# Reading an Antibody Interface on Ribosomal Protein uL23

## The starting design and how it sits

The target is uL23, a protein of the large ribosomal subunit, here from Candidatus Roizmanbacteria. The binder is an antibody Fv with a heavy chain (HC) and a light chain (LC). Every structure and binding effect below is computed, and however plausible, none has been measured. Residues are numbered sequentially along each chain shown.

Target sequence: MKINEVVLSPVLTEKATLLAKNKVYMFYVNPRSDKNKIKQVLEKIYAVKISSVRTMNRIGKVKRVGRSMKMKQLPNQKIAYVKVSTGKIDLFPQA

Starting design: VH: EVQLVESGGGLVKPGGSLKLSCAASGFDFSMYVMSWVRQTPEKRLEWVAMILVGSSQKYYPDSVKGRFTISRDNAKNTLYLQMSSLRSEDTAMYYCARDDVLAGFDYWGQGTLVTVSS VL: DIQMTQSPASQSASLGESVTITCLASQTVSKELAWYQQKPGKSPQLLIYAADKLEDGVPSRFSGSGSGTKFSFKISSLQAEDFVSYYCQQYYTTSSTFGGGTKLEIK

Computed backbone of the complex, before any changes:
């Protein structure tokens, strides 16, 4: 299993920014990933210690596509909430 | 498709300096650990630098520590290796490698040749 | 550092035969071991990771096994393009290390 089969990208919303102040970080993760693998990958790539991982599924939004006014449901997303006990994840690194 | 393209190699005298670049495309560069790996004229492979995601943590073997500096610019999708105090034993083909921490080095560039000779 | 001892350094074989290459680690690397192929004038290419997992697009005649300190890499039914060089690599520690390589030559 490779890294892109576990962790996809950080979530960079205003909510995610507020949680990061308390060392809780949000990531989009592969729906087939598990909490232990998510912890392992993030600890390796950021050099941190993680005390907990919580996951939730977010239902994909329905939107119009094309001129025909047809509705399409976007893919569901799995989000991990990761509490860091040692170290810090810099989601907003300077250029 | 994943691409890594090294540049900046050349001929330098002992004690000289050289900066290598690696242009990355086809993947989310900012989410990957990146490494430099060199291959000596004797065909031995040696890891020489690693930079983690977020660009704050860097690692080197003792053979180059203090002389080489790895860096990255995520906005430009570019990896760098600043080499200084070069020695003849630094002569090698230098490869940029994507470090999938679960699968080793899954993509490599074509390499750029560094020759250190008087 | 973890030393990787790769054997043999060279091996002769004929088309259609099978060969096995071995890597020994000086201490455990769990299953965090990769195998690479390098054709002349080209960069290394990942074949196997996690000791026994085939990289996408790699023919099934390539296989790997092992855990801990002893690892094997096997090519079944050798093809003409397989007579090149092979390397193992541990990525268990940050200071990743490679085996010395095996050059496979056609008889």
């Amino acid at each position: 299993m490779k890294i892109n089969e576990v962790v996809l990208s950080p979530v960079l919303t205003e909510k995610a920014t507020l949680l990061a102040k308390n060392k809780v970080y949000m990531f989009y993760v592969n729906p087939r990933s598990d909490k232990n693998k998510i912890k392992q990958v993030l600890e390796k790539i950021y050099a941190v210690k993680i005390s907990s991982v919580r996951t939730m599924n977010r239902i994909g939004k329905v939107k119009r596509v094309g001129r025909s006014m047809k509705m399409k449901q976007l893919p569901n997303q799995k989000i991990a909430y990761v509490k860091v006990s040692t170290g810090k994840i810099d989601l907003f690194p300077q250029a | 498709e994943v691409q890594l393209v090294e540049s900046g190699g050349g001929l330098v005298k002992p004690g000289g300096s050289l900066k290598l670049s690696c242009a990355a495309s086809g993947f989310d560069f900012s989410m990957y650990v990146m490494s430099w790996v060199r291959q000596t004229p004797e065909k031995r492979l040696e890891w020489v630098a690693m930079i983690l995601v977020g660009s704050s943590q860097k690692y080197y073997p003792d053979s180059v520590k203090g002389r080489f500096t790895i860096s990255r610019d995520n906005a430009k999708n570019t990896l760098y290796l600043q080499m200084s105090s070069l020695r003849s034993e630094d002569t090698a083909m230098y490869y940029c490698a994507r470090d999938d921490v679960l699968a080793g080095f899954d993509y490599w560039g074509q390499g750029t040749l560094v020759t250190v000779s008087s | 550092d973890i030393q990787m001892t790769q054997s043999p350094a060279s091996q002769s074989a004929s088309l259609g035969e099978s060969v096995t290459i071995t890597c020994l680690a000086s201490q455990t690397v769990s299953k965090e071991l990769a195998w690479y192929q390098q054709k002349p004038g080209k960069s290394p290419q990942l074949l196997i990771y996690a000791a026994d997992k085939l990289e996408d697009g790699v023919p099934s005649r390539f296989s790997g096994s092992g855990s801990g300190t002893k690892f094997s890499f096997k090519i079944s039914s050798l093809q003409a393009e397989d007579f090149v060089s092979y390397y193992c690599q541990q990525y268990y520690t940050t200071s990743s290390t490679f085996g010395g390589g095996t050059k496979l030559e056609i008889k």

The heavy chain covers most of the site. Its first loop places Met31 on target Ser9, Tyr32 on Ile3 and Val33 on Ile45. In its second loop, Leu52 and Val53 lie along Ile45, and the two backbones hydrogen-bond at Val53. The third loop runs over the target's start: Asp100 hydrogen-bonds to the backbone of Ile3, Leu102 covers Met1, Lys2 and Val41, and Asp106 forms a salt bridge with Lys2. The light chain adds Glu55, also paired with Lys2, and Glu32, paired with Lys44. This design is the first baseline.

## The first HC loop, facing Ser9 and Pro10

What happens if HC Met31→Phe is combined with HC Gln57→Asn? Met31 rests on Ser9, while Gln57 only grazes Ala47. The pair is predicted to stabilize the complex, and it becomes the baseline. Phe31 now reaches Val7, Leu8, Ser9, Pro10, Phe27, Ile45 and Tyr46; Asn57 still has only light contact, with Tyr46 and Ala47. The broad aromatic side chain probably suits this largely greasy surface.

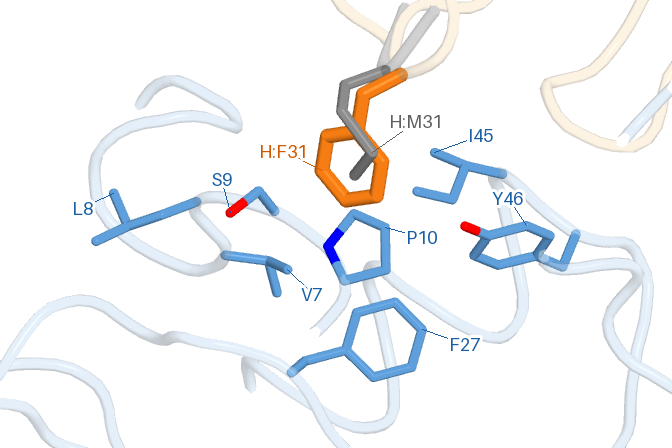
HC Met31→Phe near target Val7, Leu8, Pro10, Phe27 and Ile45, with the old side chain gray, the new one orange and the target blue. Dashes in these pictures mark polar contacts in a single prediction; the text counts only contacts that most of the models share.

## The second HC loop, alongside Ile45

Can HC Val53 become Tyr while HC Ala103 becomes Glu? Val53 touches Ile45 and Tyr46 and shares the backbone hydrogen bond with Ile45; Ala103 sits on Lys2. Together the replacements are computed to be strongly unfavorable, and the baseline stays. The model offers no reliable placement, so new contacts cannot be read. Both side chains are much larger than those they replace, which may be the trouble.

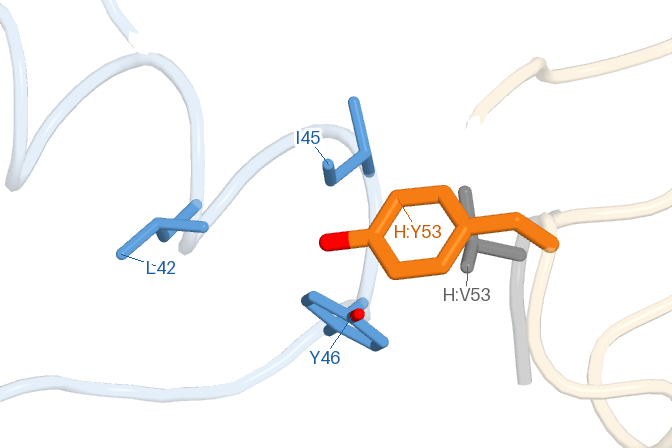
HC Val53→Tyr, laid onto the earlier design's pose, near target Leu42, Ile45 and Tyr46.

What about a smaller, polar residue, HC Val53→Ser, alongside HC Val33→Met? Val33 also lies against Ile45, so both replacements face the same target residue. The modelled interface deteriorates sharply, and the baseline is kept. Again the pose is too uncertain to interpret. Serine's polarity is perhaps a poor match for the greasy side of Ile45, though Met33 could equally be at fault.

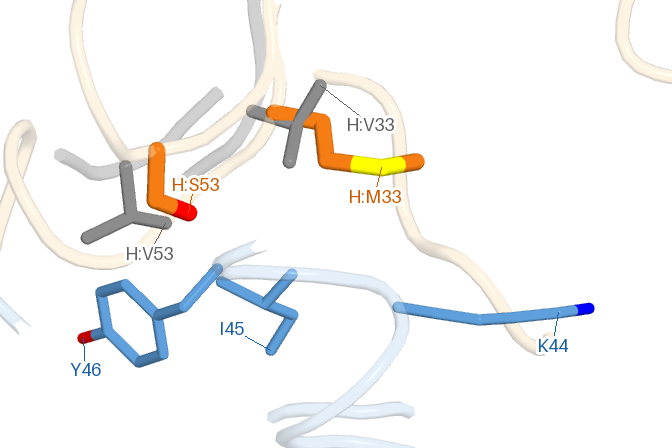
HC Val53→Ser and HC Val33→Met near target Lys44, Ile45 and Tyr46.

## The third HC loop and the LC framework, near Lys2

Does a positive charge suit the third loop? This step makes HC Leu102→Lys and HC Asp28→Gly. Leu102 covers Met1, Lys2 and Val41; Asp28 has no steady contact. The combination is expected to hurt binding badly, so it is dropped. Lys102 merely skims Met1 and Lys2, although the backbone of neighboring Val101 gains a hydrogen bond to Lys44. Likely, the new lysine is repelled by target Lys2.

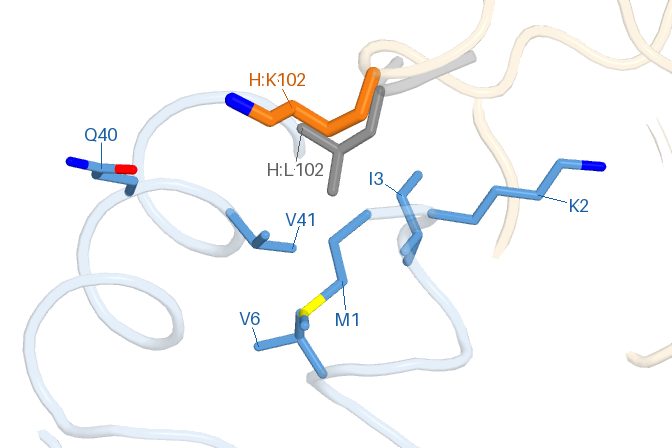
HC Leu102→Lys near target Met1, Lys2, Ile3 and Val41.

How do HC Leu52→Tyr and LC Tyr49→Ile fare together? Leu52 fits against Ile45 and Ala47, while LC Tyr49 lies over Lys2. The pair is predicted to destabilize the complex severely, and the baseline holds. No trustworthy pose emerges. Each replacement changes side-chain size considerably, a plausible cause, but the result cannot say which matters more.

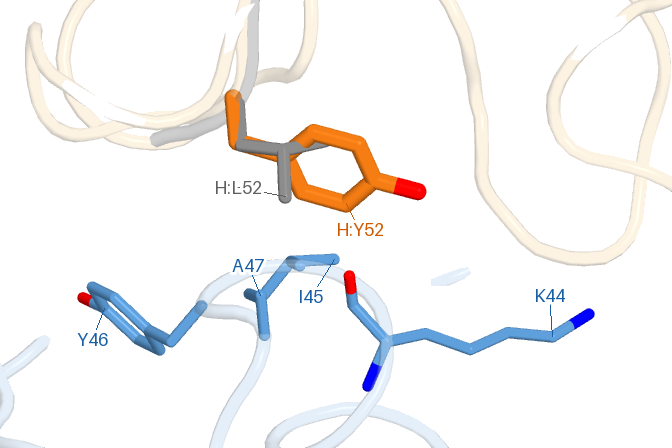
HC Leu52→Tyr, laid onto the earlier design's pose, near target Lys44, Ile45, Tyr46 and Ala47.

## The second HC loop, from Lys44 to Ala47

Could position 52 be long and charged, and position 53 smaller? The replacements are HC Leu52→Lys and HC Val53→Ala, at residues that lie against Ile45, with Leu52 also on Ala47 and Val53 also on Tyr46. The modelled interface improves, and this version becomes the baseline. Lys52 keeps both contacts, and its side chain adds a hydrogen bond to the backbone of Lys44. Ala53 retains everything Val53 had. Nearby, Phe31 gains Ile3 and Asn57 settles on Ala47. Lysine probably helps by pairing a greasy stem with a polar end.

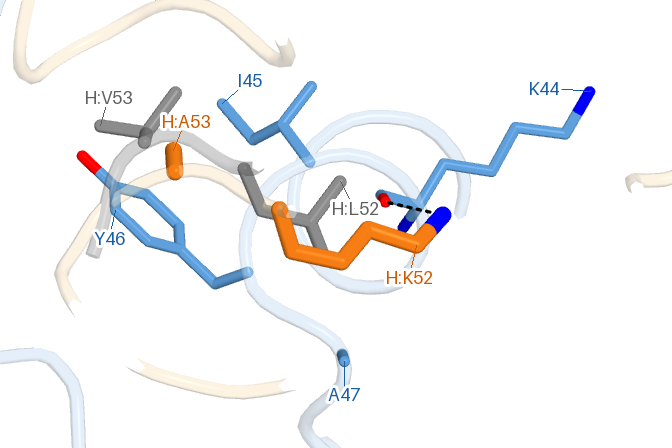
HC Leu52→Lys and HC Val53→Ala near target Lys44, Ile45, Tyr46 and Ala47.

Is there room for more bulk? HC Ala53→Leu and HC Ala103→Leu are tried with HC Asp28→His. Ala53 holds Ile45 and Tyr46, Ala103 sits on Lys2, and Asp28 grazes Pro10. The set is computed to be highly unfavorable and goes no further. Leu53 and Leu103 keep the contacts of the alanines, but His28 has none that is steady. Elsewhere, Lys52 and Asn57 both lose Ala47, and Leu102 loses Met1. The added bulk may be pushing neighbors out of place.

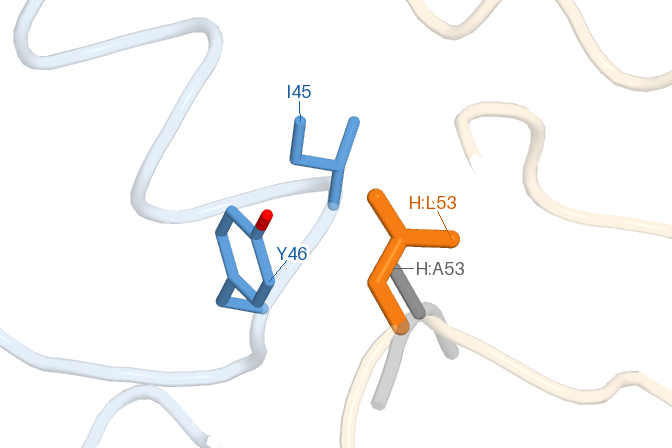
HC Ala53→Leu near target Ile45 and Tyr46.

## The first and third HC loops, around Ile3

Do gentler swaps matter? HC Tyr32→Phe removes a hydroxyl, and HC Leu102→Met exchanges one greasy side chain for another. Tyr32 touches Ile3; Leu102 now touches Met1, Lys2, Ile3 and Val41. The predicted effect is essentially neutral, and the baseline is retained. Phe32 only brushes Asn4, and Met102 keeps all its contacts but Ile3. The similar size and character of the side chains may explain the small effect, despite the lost contacts.

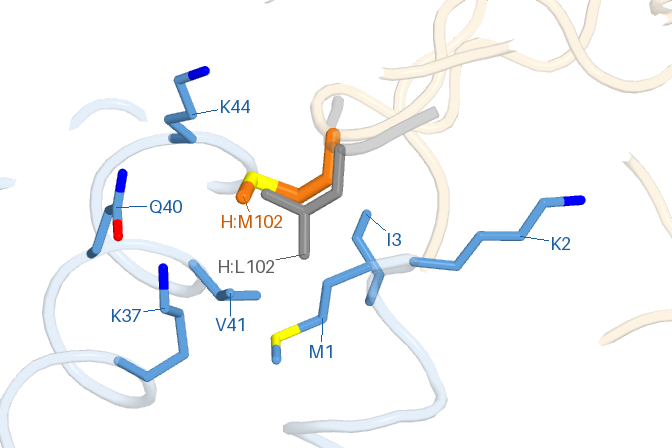
HC Leu102→Met near target Met1, Lys2, Ile3 and Val41.

Would methionine now serve at position 31? HC Phe31→Met arrives with HC Asn57→Asp and HC Val101→Leu. Phe31 spans Ile3, Val7, Pro10, Phe27 and Ile45; Asn57 rests on Ala47, and Val101 on Lys44 and Ile45. This set is expected to hurt, and it is not adopted. Met31 touches Val7, Leu8, Ser9 and Pro10, while Asp57 and Leu101 keep their contacts. The backbone of HC Ser30 gains a hydrogen bond to Tyr46, but LC Tyr49 loses Met1. These mixed changes don't explain the result.

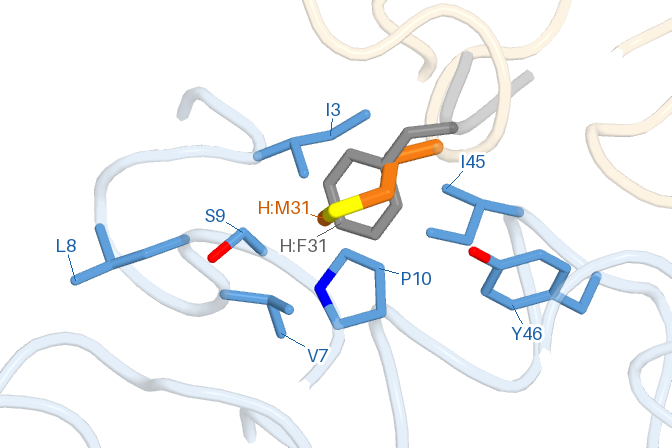
HC Phe31→Met near target Ile3, Val7, Leu8, Ser9 and Pro10.

## The charges around Lys2 and Lys88

What follows when HC Asp106→Asn removes a charge, while HC Ser55→Asp and HC Asn57→Arg add two? Asp106 forms the salt bridge with Lys2, Asn57 lies on Ala47, and Ser55 has no firm contact. The trio is predicted to destabilize the complex strongly, so the baseline remains. Asn106 has no steady contact, Arg57 stays on Ala47, and Asp55 just grazes Lys88. Tyr32 also loses Ile3. The lost salt bridge is a likely contributor.

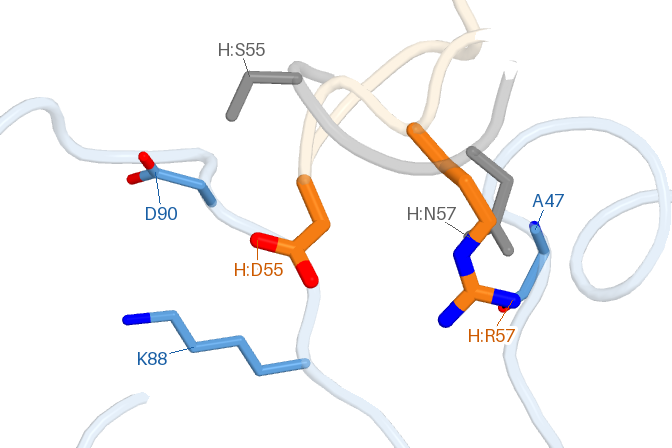
HC Asn57→Arg and HC Ser55→Asp near target Ala47, Lys88 and Asp90.

Does Asp106→Asn fare differently beside HC Phe31→Tyr? The old residues are the salt-bridging aspartate and the phenylalanine spread from Ile3 to Ile45. The modelled interface deteriorates greatly, and neither replacement is kept. There is no dependable pose to inspect. Asparagine carries no charge to offer Lys2, which may again count, but Tyr31 cannot be cleared.

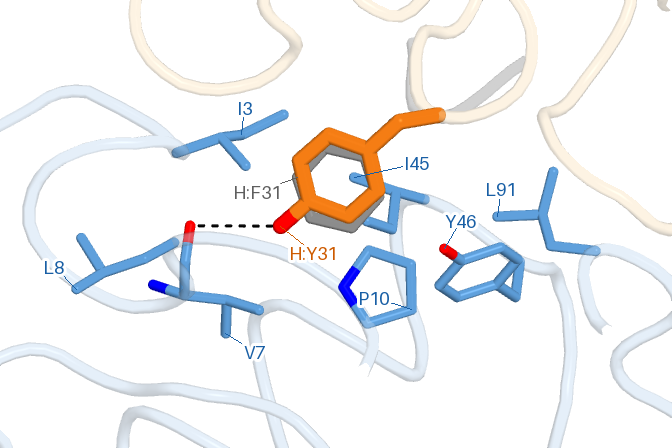
HC Phe31→Tyr near target Ile3, Val7, Pro10, Ile45 and Tyr46.

Can the other aspartate in this loop give way? HC Asp100→Trp is paired with HC Phe31→Leu. Asp100 lies against Lys2 and Ile3, and its side chain hydrogen-bonds to the backbone of Ile3. The result is computed to be very unfavorable, and the baseline stands. The placement is unreliable once more. Tryptophan is far bulkier and lacks the negative charge, so it probably cannot stand in for aspartate.

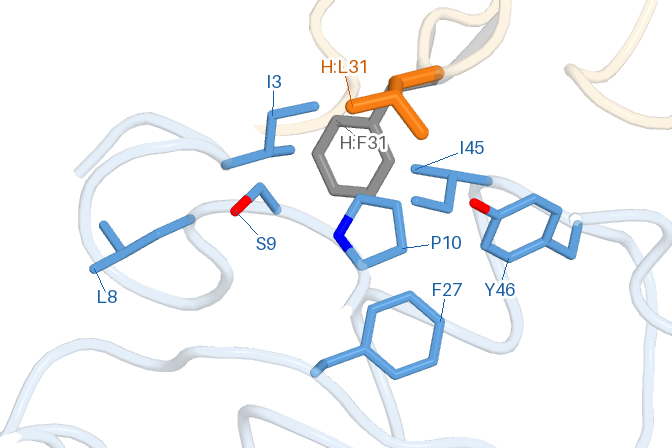
HC Phe31→Leu, laid onto the earlier design's pose, near target Ile3, Pro10, Phe27 and Ile45.

## Across the HC loops, from Met1 to Ile45

What if three contact residues change at once: HC Lys52→Asn, HC Val101→Ile and HC Leu102→Gly? Lys52 bonds to the Lys44 backbone and covers Ile45 and Ala47, Val101 touches Lys44 and Ile45, and Leu102 spans Met1, Lys2, Ile3 and Val41. Binding is expected to suffer heavily, and the set is discarded. The model gives no firm pose. Glycine has no side chain with which to replace leucine's broad contact, a probable part of the loss.

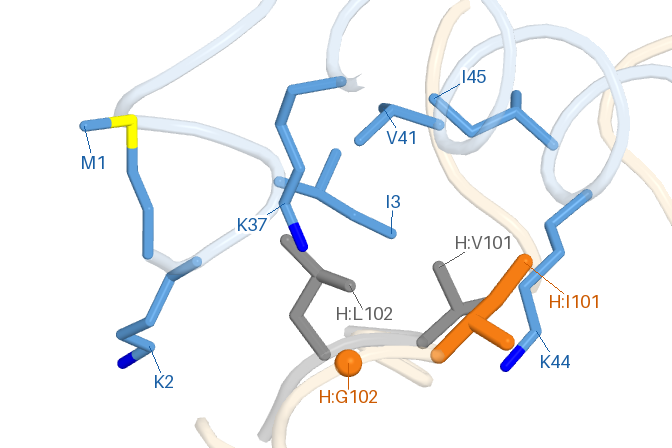
HC Val101→Ile and HC Leu102→Gly near target Met1, Lys2, Val41, Lys44 and Ile45.

Can position 31 be polar? HC Phe31→Gln is joined by LC Lys53→Arg. Phe31 has its wide greasy contact; LC Lys53 only skims Met1. The pair is predicted to weaken the complex greatly, leaving the baseline unchanged. New contacts cannot be trusted here either. Glutamine's polarity probably suits the greasy surroundings poorly, whereas the arginine keeps the charge of the lysine it replaces.

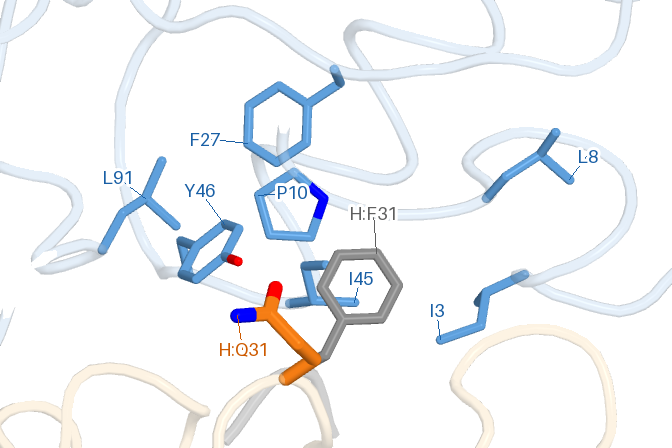
HC Phe31→Gln, laid onto the earlier design's pose, near target Ile3, Pro10, Phe27 and Ile45.

## The rim, from Pro10 to Asp90

How does HC Phe31→Met behave in new company, with HC Asp28→Thr and LC Lys53→Thr? Asp28 grazes Pro10, Phe31 covers its wide patch, and LC Lys53 skims Met1. This time the set is computed to be favorable, and it becomes the baseline. Thr28 settles on Pro10, and Met31 lies on Val7, Leu8, Ser9 and Pro10. The Ser30 backbone again bonds to Tyr46. LC Thr53 has no steady contact, and HC Arg98 comes near Lys2, a like charge. Uncharged Thr28 may suit Pro10 better than aspartate did.

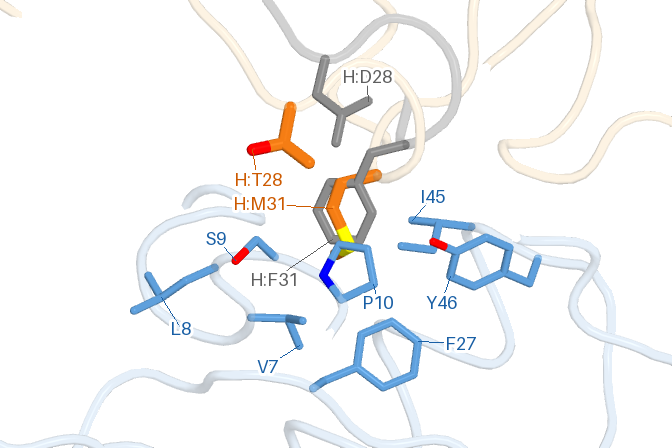
HC Phe31→Met and HC Asp28→Thr near target Val7, Leu8, Ser9, Pro10 and Phe27.

Are the side chains at HC positions 52 and 55 needed? Lys52→Gly and Ser55→Gly remove both. Lys52 holds the Lys44 backbone, Ile45 and Ala47; Ser55 lightly touches Asp90. The modelled interface worsens, and the baseline is unchanged. Gly52 only brushes Ile45, and Gly55 has no steady contact. Losing the lysine's reach and hydrogen bond is the likelier cause.

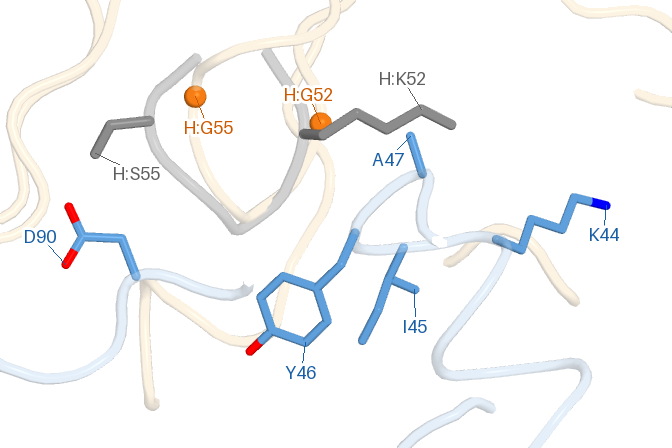
HC Lys52→Gly and HC Ser55→Gly near target Lys44, Ile45, Ala47 and Asp90.

## The whole interface, and what this target wants

The overall best is the design carrying HC Thr28, Met31, Lys52, Ala53 and Asn57, with LC Thr53. It is predicted to be far better than the start, with a confident modelled interface. Met31 is the residue the starting design had.

Final design: VH: EVQLVESGGGLVKPGGSLKLSCAASGFTFSMYVMSWVRQTPEKRLEWVAMIKAGSSNKYYPDSVKGRFTISRDNAKNTLYLQMSSLRSEDTAMYYCARDDVLAGFDYWGQGTLVTVSS VL: DIQMTQSPASQSASLGESVTITCLASQTVSKELAWYQQKPGKSPQLLIYAADTLEDGVPSRFSGSGSGTKFSFKISSLQAEDFVSYYCQQYYTTSSTFGGGTKLEIK

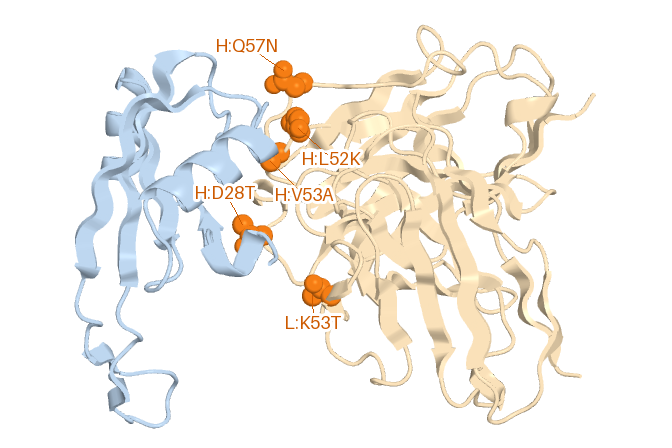
The whole final complex, with the target pale blue, the binder pale orange and the side chains that differ from the start shown as orange spheres.

Every step changed at least two residues, so these lessons concern combinations, and no single replacement is proven responsible.

Along Ile45, the predictions favor a small, nonpolar residue at HC 53: alanine appears in an improved design, while serine, tyrosine and leucine appear only in much weaker sets. At HC 52 they favor lysine, which reaches the Lys44 backbone while covering Ile45 and Ala47; tyrosine, asparagine and glycine all come with losses. Val33 and Val101 are best left alone, since even other greasy residues there came in losing sets.

Toward Pro10, HC 31 wants a greasy side chain. Phenylalanine and methionine each appear in improved designs, though methionine also appears in a weaker one. Tyrosine, leucine and glutamine appear only in much weaker sets. Threonine at HC 28 and asparagine at HC 57 accompany gains.

Around Lys2, the binder should offer negative charge. Keep HC Asp100 and Asp106; both sets that neutralized Asp106 lost heavily. LC Glu55, and LC Glu32 at Lys44, look useful from their salt bridges but were never varied. HC 102 should stay greasy: leucine works and methionine came out neutral, while lysine and glycine came with large losses. Keep HC Ala103 small, and avoid adding positive charge near Lys2.